# Mutating a nanobody against an acyl carrier protein

The starting design is a 123-residue nanobody, and the model cannot place it on its target with any confidence. That target is an acyl carrier protein from Eubacteriales.

Target sequence: MMKTLRERVLQILQEVRHDVDFEKETKLIDDGILDSFDIIAVVSELNENFEIEITADELEPENFNTLDAVVELVESLQ

Starting nanobody: QVQLQESGGGLVQAGGSLRLSCTASGRTSSIVFMGWFRQAPGKEREFVATVIWGLGITDYADSVKGRFTISRDNAKNTVYLQMNSLKPEDTAVYYCAADSEGPSGRAEDWEYWGQGTQVTVSS

In silico complex, binder last:
Amino acid sequence: MMKTLRERVLQILQEVRHDVDFEKETKLIDDGILDSFDIIAVVSELNENFEIEITADELEPENFNTLDAVVELVESLQ
Amino acid sequence: QVQLQESGGGLVQAGGSLRLSCTASGRTSSIVFMGWFRQAPGKEREFVATVIWGLGITDYADSVKGRFTISRDNAKNTVYLQMNSLKPEDTAVYYCAADSEGPSGRAEDWEYWGQGTQVTVSS
Repeated sequence: MMKTLRERVLQILQEVRHDVDFEKETKLIDDGILDSFDIIAVVSELNENFEIEITADELEPENFNTLDAVVELVESLQ
Repeated sequence: QVQLQESGGGLVQAGGSLRLSCTASGRTSSIVFMGWFRQAPGKEREFVATVIWGLGITDYADSVKGRFTISRDNAKNTVYLQMNSLKPEDTAVYYCAADSEGPSGRAEDWEYWGQGTQVTVSS
């Protein structure tokens, strides 16, 4: 079965943090839900899985506060 | 290349405070992390604090939590280390560091280093 982009991104986020409900959270960065190690792991997995390059320019709260924001970021870099 | 310049070190009595600054220049757009390490005489360089530049997420060594605060001023390409409740064991050369990919807590993983600034805490 083919997974959507959103489903693939969700799976990556869940592999990094099993305890977080990424479909509900809207302040992953602003509320400190993801720590520095989480961000490093997420960026690394996204770059590898989607063959993209998330750089310092993309590391802004608006790109990472929600699942949908992360999906939009990945889509924009493909 | 990125160049890092520390300032703000000096001599202070136990219980006192100091604020260190580190200004980055050069090709700073690739920097994701900035932070501080320190090295006491006869010891290896140890992690103190880091911040993810664009996100503001901070992390600290256990030995400094609650006493030290790292902060940034993006307009000045500068990070600060506010050191409160200083103890003689905080005496060290403090180094600013920067990296483009991601820290471990290990000094050898960081790409760019300042020259260091001495902090001496007398009892």

All structures and binding changes here come from prediction, not from lab measurement. Residues are numbered sequentially along each chain. Each variant is built on and compared with the reference, the best design so far.

## 1. S30V

Ser30, in the nanobody's CDR1, has no assignable contacts and becomes valine. Predicted binding is essentially unchanged. The placement stays uncertain, and the mutation is dropped.

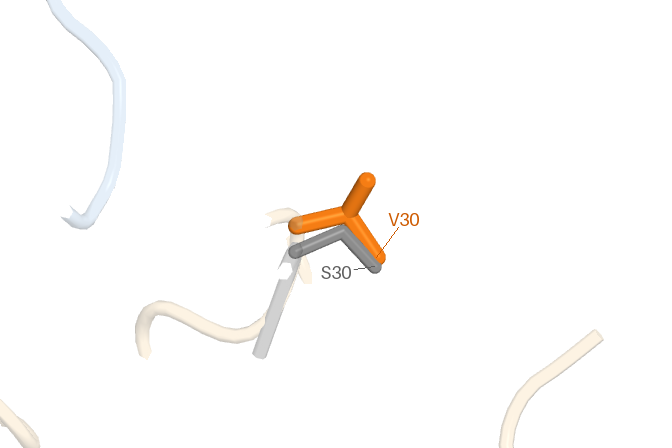
S30V has no target residue near enough to draw; close-ups show old side chains in gray, new ones in orange and target residues in blue. These views use one predicted model apiece and draw its polar contacts as dashes; a bond that most other predictions lack is treated as absent in the text.

## 2. G54K/L55V

Two CDR2 residues with unknown partners change: Gly54 gains a long, charged side chain and Leu55 is shortened. The calculation disfavors the pair. With no reliable pose, contacts cannot explain why.

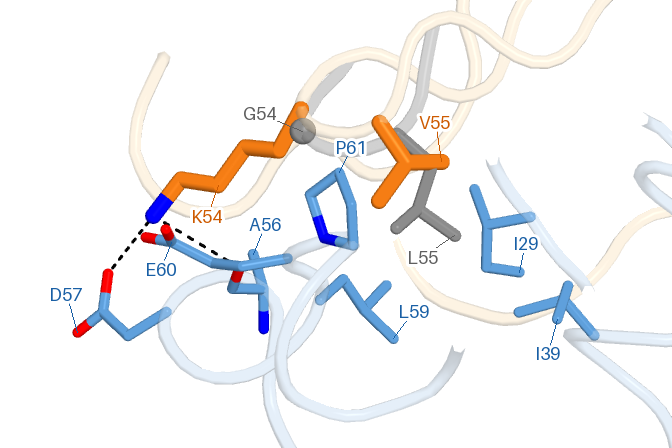
G54K/L55V with the target's Ile29, Ile39, Leu59, Glu60 and Pro61.

## 3. S30D/G54F/L55W

The same CDR2 positions turn aromatic, and Ser30 becomes acidic, all without known contacts. The modelled interaction gets weaker. Docking remains unresolved, and the three effects cannot be separated.

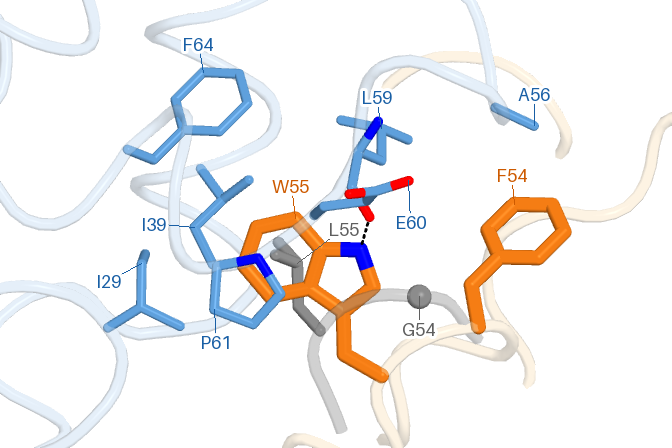
G54F/L55W near the target's Ile29, Ile39, Leu59, Pro61 and Phe64.

## 4. I57P

Proline, which restricts the backbone, replaces CDR2's Ile57, whose partners are likewise undefined. The change is predicted to be about harmless, but it settles no pose and is not kept.

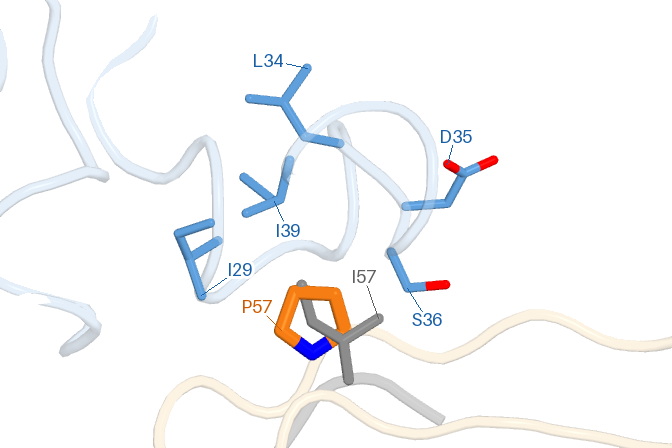
I57P with the target's Ile29, Leu34, Asp35, Ser36 and Ile39.

## 5. D59L

The nanobody's Asp59, in CDR2 and without established contacts, trades its charge for a hydrophobic side chain. Predicted binding is reduced. The complex is still too uncertain to suggest a cause.

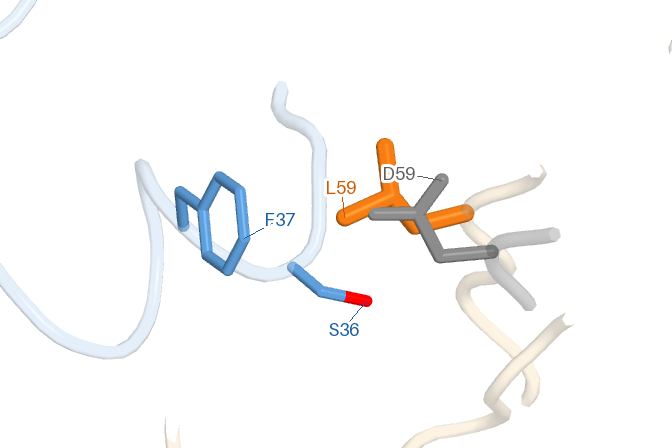
D59L beside the target's Ser36 and Phe37.

## 6. I52L

Ile52 in CDR2, also without a known partner, becomes its isomer leucine. The modelled interface improves, and this variant becomes the reference.

A credible pose appears, with Leu52 resting against the target's Ser36, Ile39 and Leu59. Leucine branches one carbon farther from the backbone than isoleucine, which may fit this largely hydrophobic patch better.

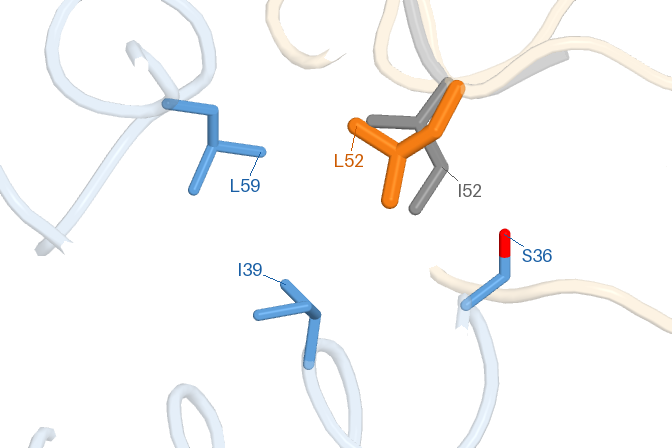
I52L with the target's Ser36, Ile39 and Leu59.

## 7. G102L/P103V/G105A

Three CDR3 residues change. Gly102 grazes the target's Ile40, Pro103 lies against its Ser36, Phe37 and Ile40, and Gly105 makes no lasting contact. The calculation strongly favors the trio, and all three carry forward.

Leu102 now packs against the target's Ile40 and Val43. Val103 only brushes Ile40, Ala105 lightly meets Ser36 and Ile40, and the nanobody's Phe33 leaves Ser36. Covering a hydrophobic helix face with leucine is a plausible source of the gain, though this variant does not isolate it.

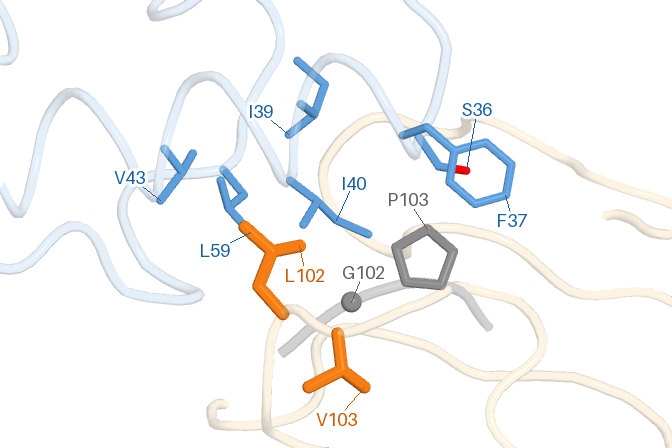
G102L/P103V with the target's Ser36, Phe37, Ile39, Ile40, Val43 and Leu59.

## 8. S30N/A107S

Ser30 in CDR1 just reaches the target's Ala56, while Ala107 in CDR3 has no consistent partner. The modelled interaction gets much stronger, and both mutations join the reference.

Asn30 still only skims Ala56, and Ser107 stays off the target, so their own contacts do not explain the gain. The nanobody's Leu102, however, now also meets the target's Ile39, perhaps because the loops settle differently.

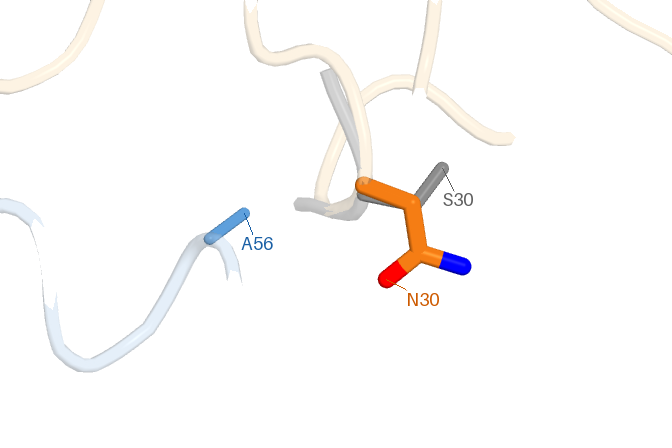
S30N near the target's Ala56.

## 9. S29D/I31L

In CDR1, Ser29 lightly touches the target's Ala56 and Asp57, and Ile31 brushes Ala56. The modelled interface deteriorates sharply.

The new residues keep the same faint contacts. Asp29 may be repelled by the target's Asp57, or Leu31 may alter the loop's shape; the pair cannot tell us which.

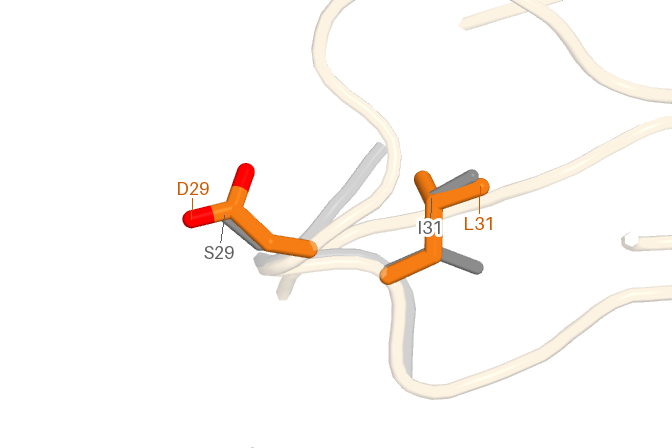
S29D/I31L, with no target residue close enough to draw.

## 10. L55K/L102M/S104Y

CDR2's Leu55 nestles among the target's Ile29, Ile39, Leu59, Glu60 and Pro61. In CDR3, Leu102 covers the target's Ile39, Ile40, Val43 and Leu59, and Ser104 grazes Ile40. Mutating all three is predicted to be very harmful.

The model can no longer place the nanobody reliably. Putting lysine's charge into a mostly hydrophobic site is a likely cost, but methionine and the bulky tyrosine may contribute.

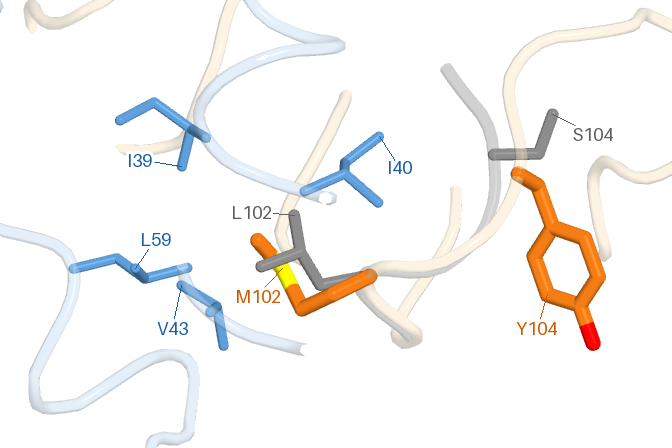
L102M/S104Y with the target's Ile39, Ile40, Val43 and Leu59.

## 11. G54T

Gly54 in CDR2 sits in slight contact with the target's Leu59, Glu60 and Pro61. With threonine there, predicted binding is greatly reduced.

Thr54 packs against the target's Leu59 and hydrogen-bonds to its backbone, and the nanobody's Ile57 gains the target's Ile29. But the nanobody's Val32 loses Leu59, and its Leu102 loses Ile39. The loop may need glycine's small size or flexibility, consistent with the losses in variants 2 and 3. A new hydrogen bond need not repay disturbed packing.

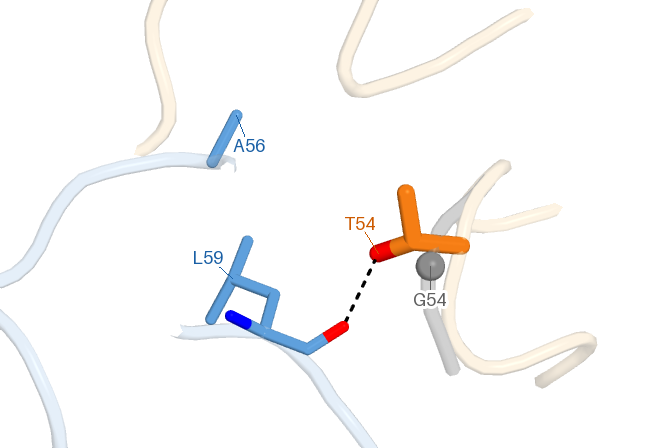
G54T with the target's Ala56 and Leu59.

## 12. V32F/R106K

Val32 in CDR1 rests on the target's Ala56 and Leu59, and Arg106 in CDR3 lies against its Phe37. The calculation strongly disfavors this pair of mutations.

Phe32 keeps both partners and adds the target's Thr55, but Lys106 lets go of Phe37, and Leu102 slips off Ile39. Arginine's flat guanidinium group may suit an aromatic ring better than lysine does, and phenylalanine may crowd the neighboring loop. Neither is tested alone.

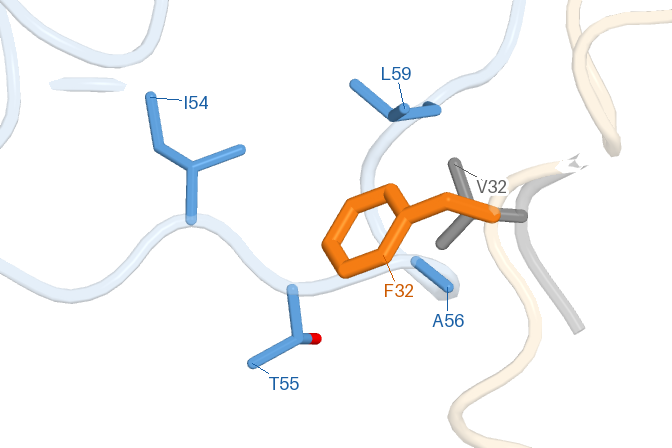
V32F with the target's Ile54, Thr55, Ala56 and Leu59.

## 13. L102Y

Tyrosine replaces CDR3's Leu102, which spans the target's Ile39, Ile40, Val43 and Leu59. The modelled interaction gets much weaker.

Tyr102 retains Val43 and Leu59 and hydrogen-bonds to the backbone of the target's Ile54, while the nanobody's Phe33 regains Ser36. Yet the packing of position 102 against Ile39 and Ile40 is gone. The long, flat ring probably cannot follow the helix surface as compact leucine does.

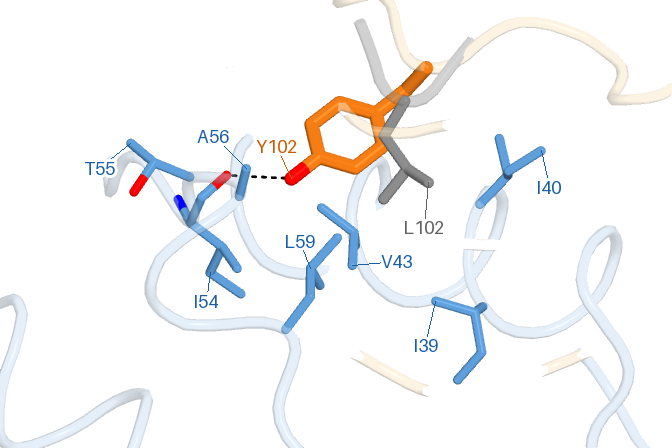
L102Y with the target's Ile39, Ile40, Val43, Ile54 and Leu59.

## 14. I31M

Ile31 in CDR1, only just in contact with the target's Ala56, becomes methionine. The modelled interface deteriorates.

Met31 makes the same light contact, but the nearby Phe33 loses the target's Ile40. Isoleucine's branching near the backbone may help shape CDR1, which would also fit the loss in variant 9.

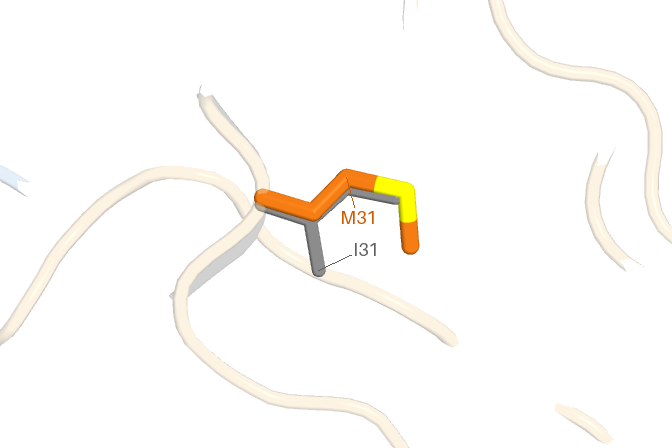
I31M, with no target residue within drawing range.

## 15. L52I/D59Q

In CDR2, Leu52 now lies against the target's Ser36 and Ile39, and Asp59 skims its Phe37. Restoring isoleucine and introducing glutamine is predicted to be very harmful.

Ile52 keeps the same partners, and Gln59 hydrogen-bonds to Ser36 and packs against Phe37. Meanwhile, CDR3's Leu102 loses Ile39 and its Arg106 loses Phe37. Glutamine may displace the arginine, but variants 5 and 6 give reason to suspect both mutations.

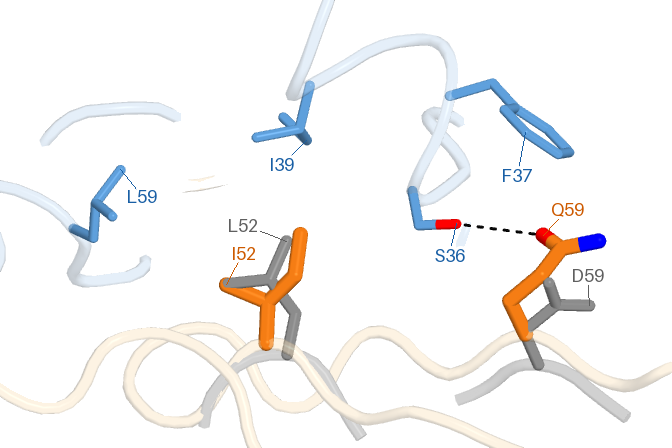
L52I/D59Q with the target's Ser36, Phe37, Ile39 and Leu59.

## 16. V32I/T58I/A105P

CDR1's Val32 contacts the target's Ala56 and Leu59, CDR2's Thr58 has no stable partner, and CDR3's Ala105 brushes the target's Ser36 and Ile40. Predicted binding is about unchanged, so the reference stays.

Ile32 keeps valine's partners, Ile58 remains off the target, and Pro105 presses against Ser36, Phe37 and Ile40. The changes may each be tolerated or may offset one another; the extra contact brings no net gain.

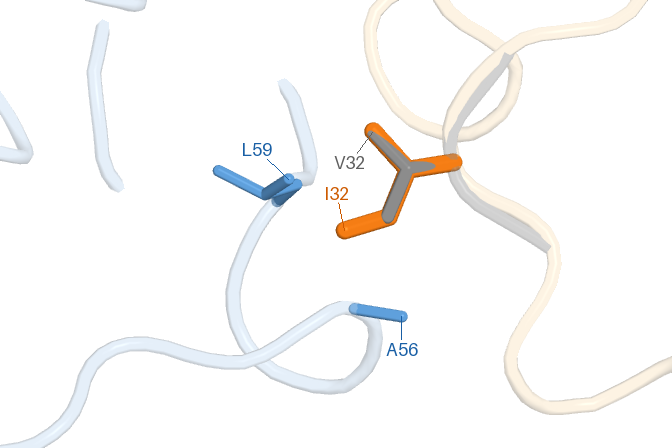
V32I with the target's Ala56 and Leu59.

## 17. F33L/D59S/S104W

Phe33 in CDR1 leans on the target's Ile40. Asp59 in CDR2 grazes the target's Phe37, and Ser104 in CDR3 grazes Ile40. Predicted binding is greatly reduced.

The pose becomes uncertain, leaving no contacts to interpret. Losing the phenyl ring or the aspartate could matter, as could bulk at 104, a feature shared with variant 10.

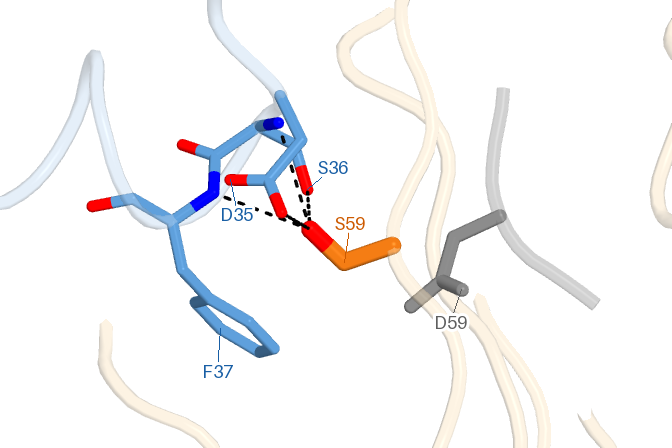
D59S with the target's Asp35, Ser36 and Phe37.

## What this target wants from a binder

The best design is variant 8, carrying S30N/I52L/G102L/P103V/G105A/A107S. Its modelled interface is confident and greatly improved over the start.

Final nanobody: QVQLQESGGGLVQAGGSLRLSCTASGRTSNIVFMGWFRQAPGKEREFVATVLWGLGITDYADSVKGRFTISRDNAKNTVYLQMNSLKPEDTAVYYCAADSELVSARSEDWEYWGQGTQVTVSS

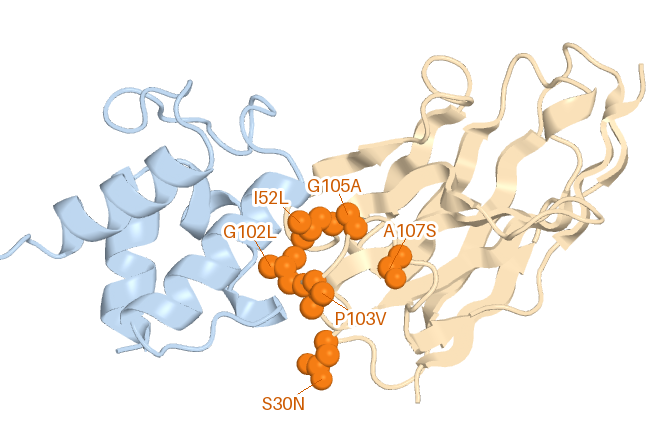
The final complex, with the target in pale blue, the nanobody in pale orange and side chains that differ from the start as orange spheres.

The predictions favor aliphatic side chains over the target's hydrophobic patch around Ile39, Ile40, Val43 and Leu59. The nanobody's Leu52, Leu55 and Leu102 converge on Ile39, with Leu55 extending toward Ile29 and Pro61. Single mutations support leucine over isoleucine at 52 and over tyrosine at 102. Contact between Leu102 and Ile39 appears with one large predicted gain and disappears in several large losses.

Around this center, the nanobody's Val32 covers the target's Ala56 and Leu59, Phe33 meets Ile40, Ile57 lies against Asp35 and Ser36, and Arg106 rests on Phe37. These suggest a modest aliphatic residue at 32 and 57, an aromatic at 33 and arginine at 106, though the evidence is less direct.

The calculations also favor keeping the nanobody's Gly54, Ile31 and Asp59, despite their light contacts. Charge at 55, an acid at 29 and large aromatics at 32 or 104 are suspect, although they appear only in combinations. Above all, the predictions argue against trading hydrophobic packing for hydrogen bonds: the new bonds from positions 54, 59 and 102 each come with lost packing and a much weaker modelled interaction.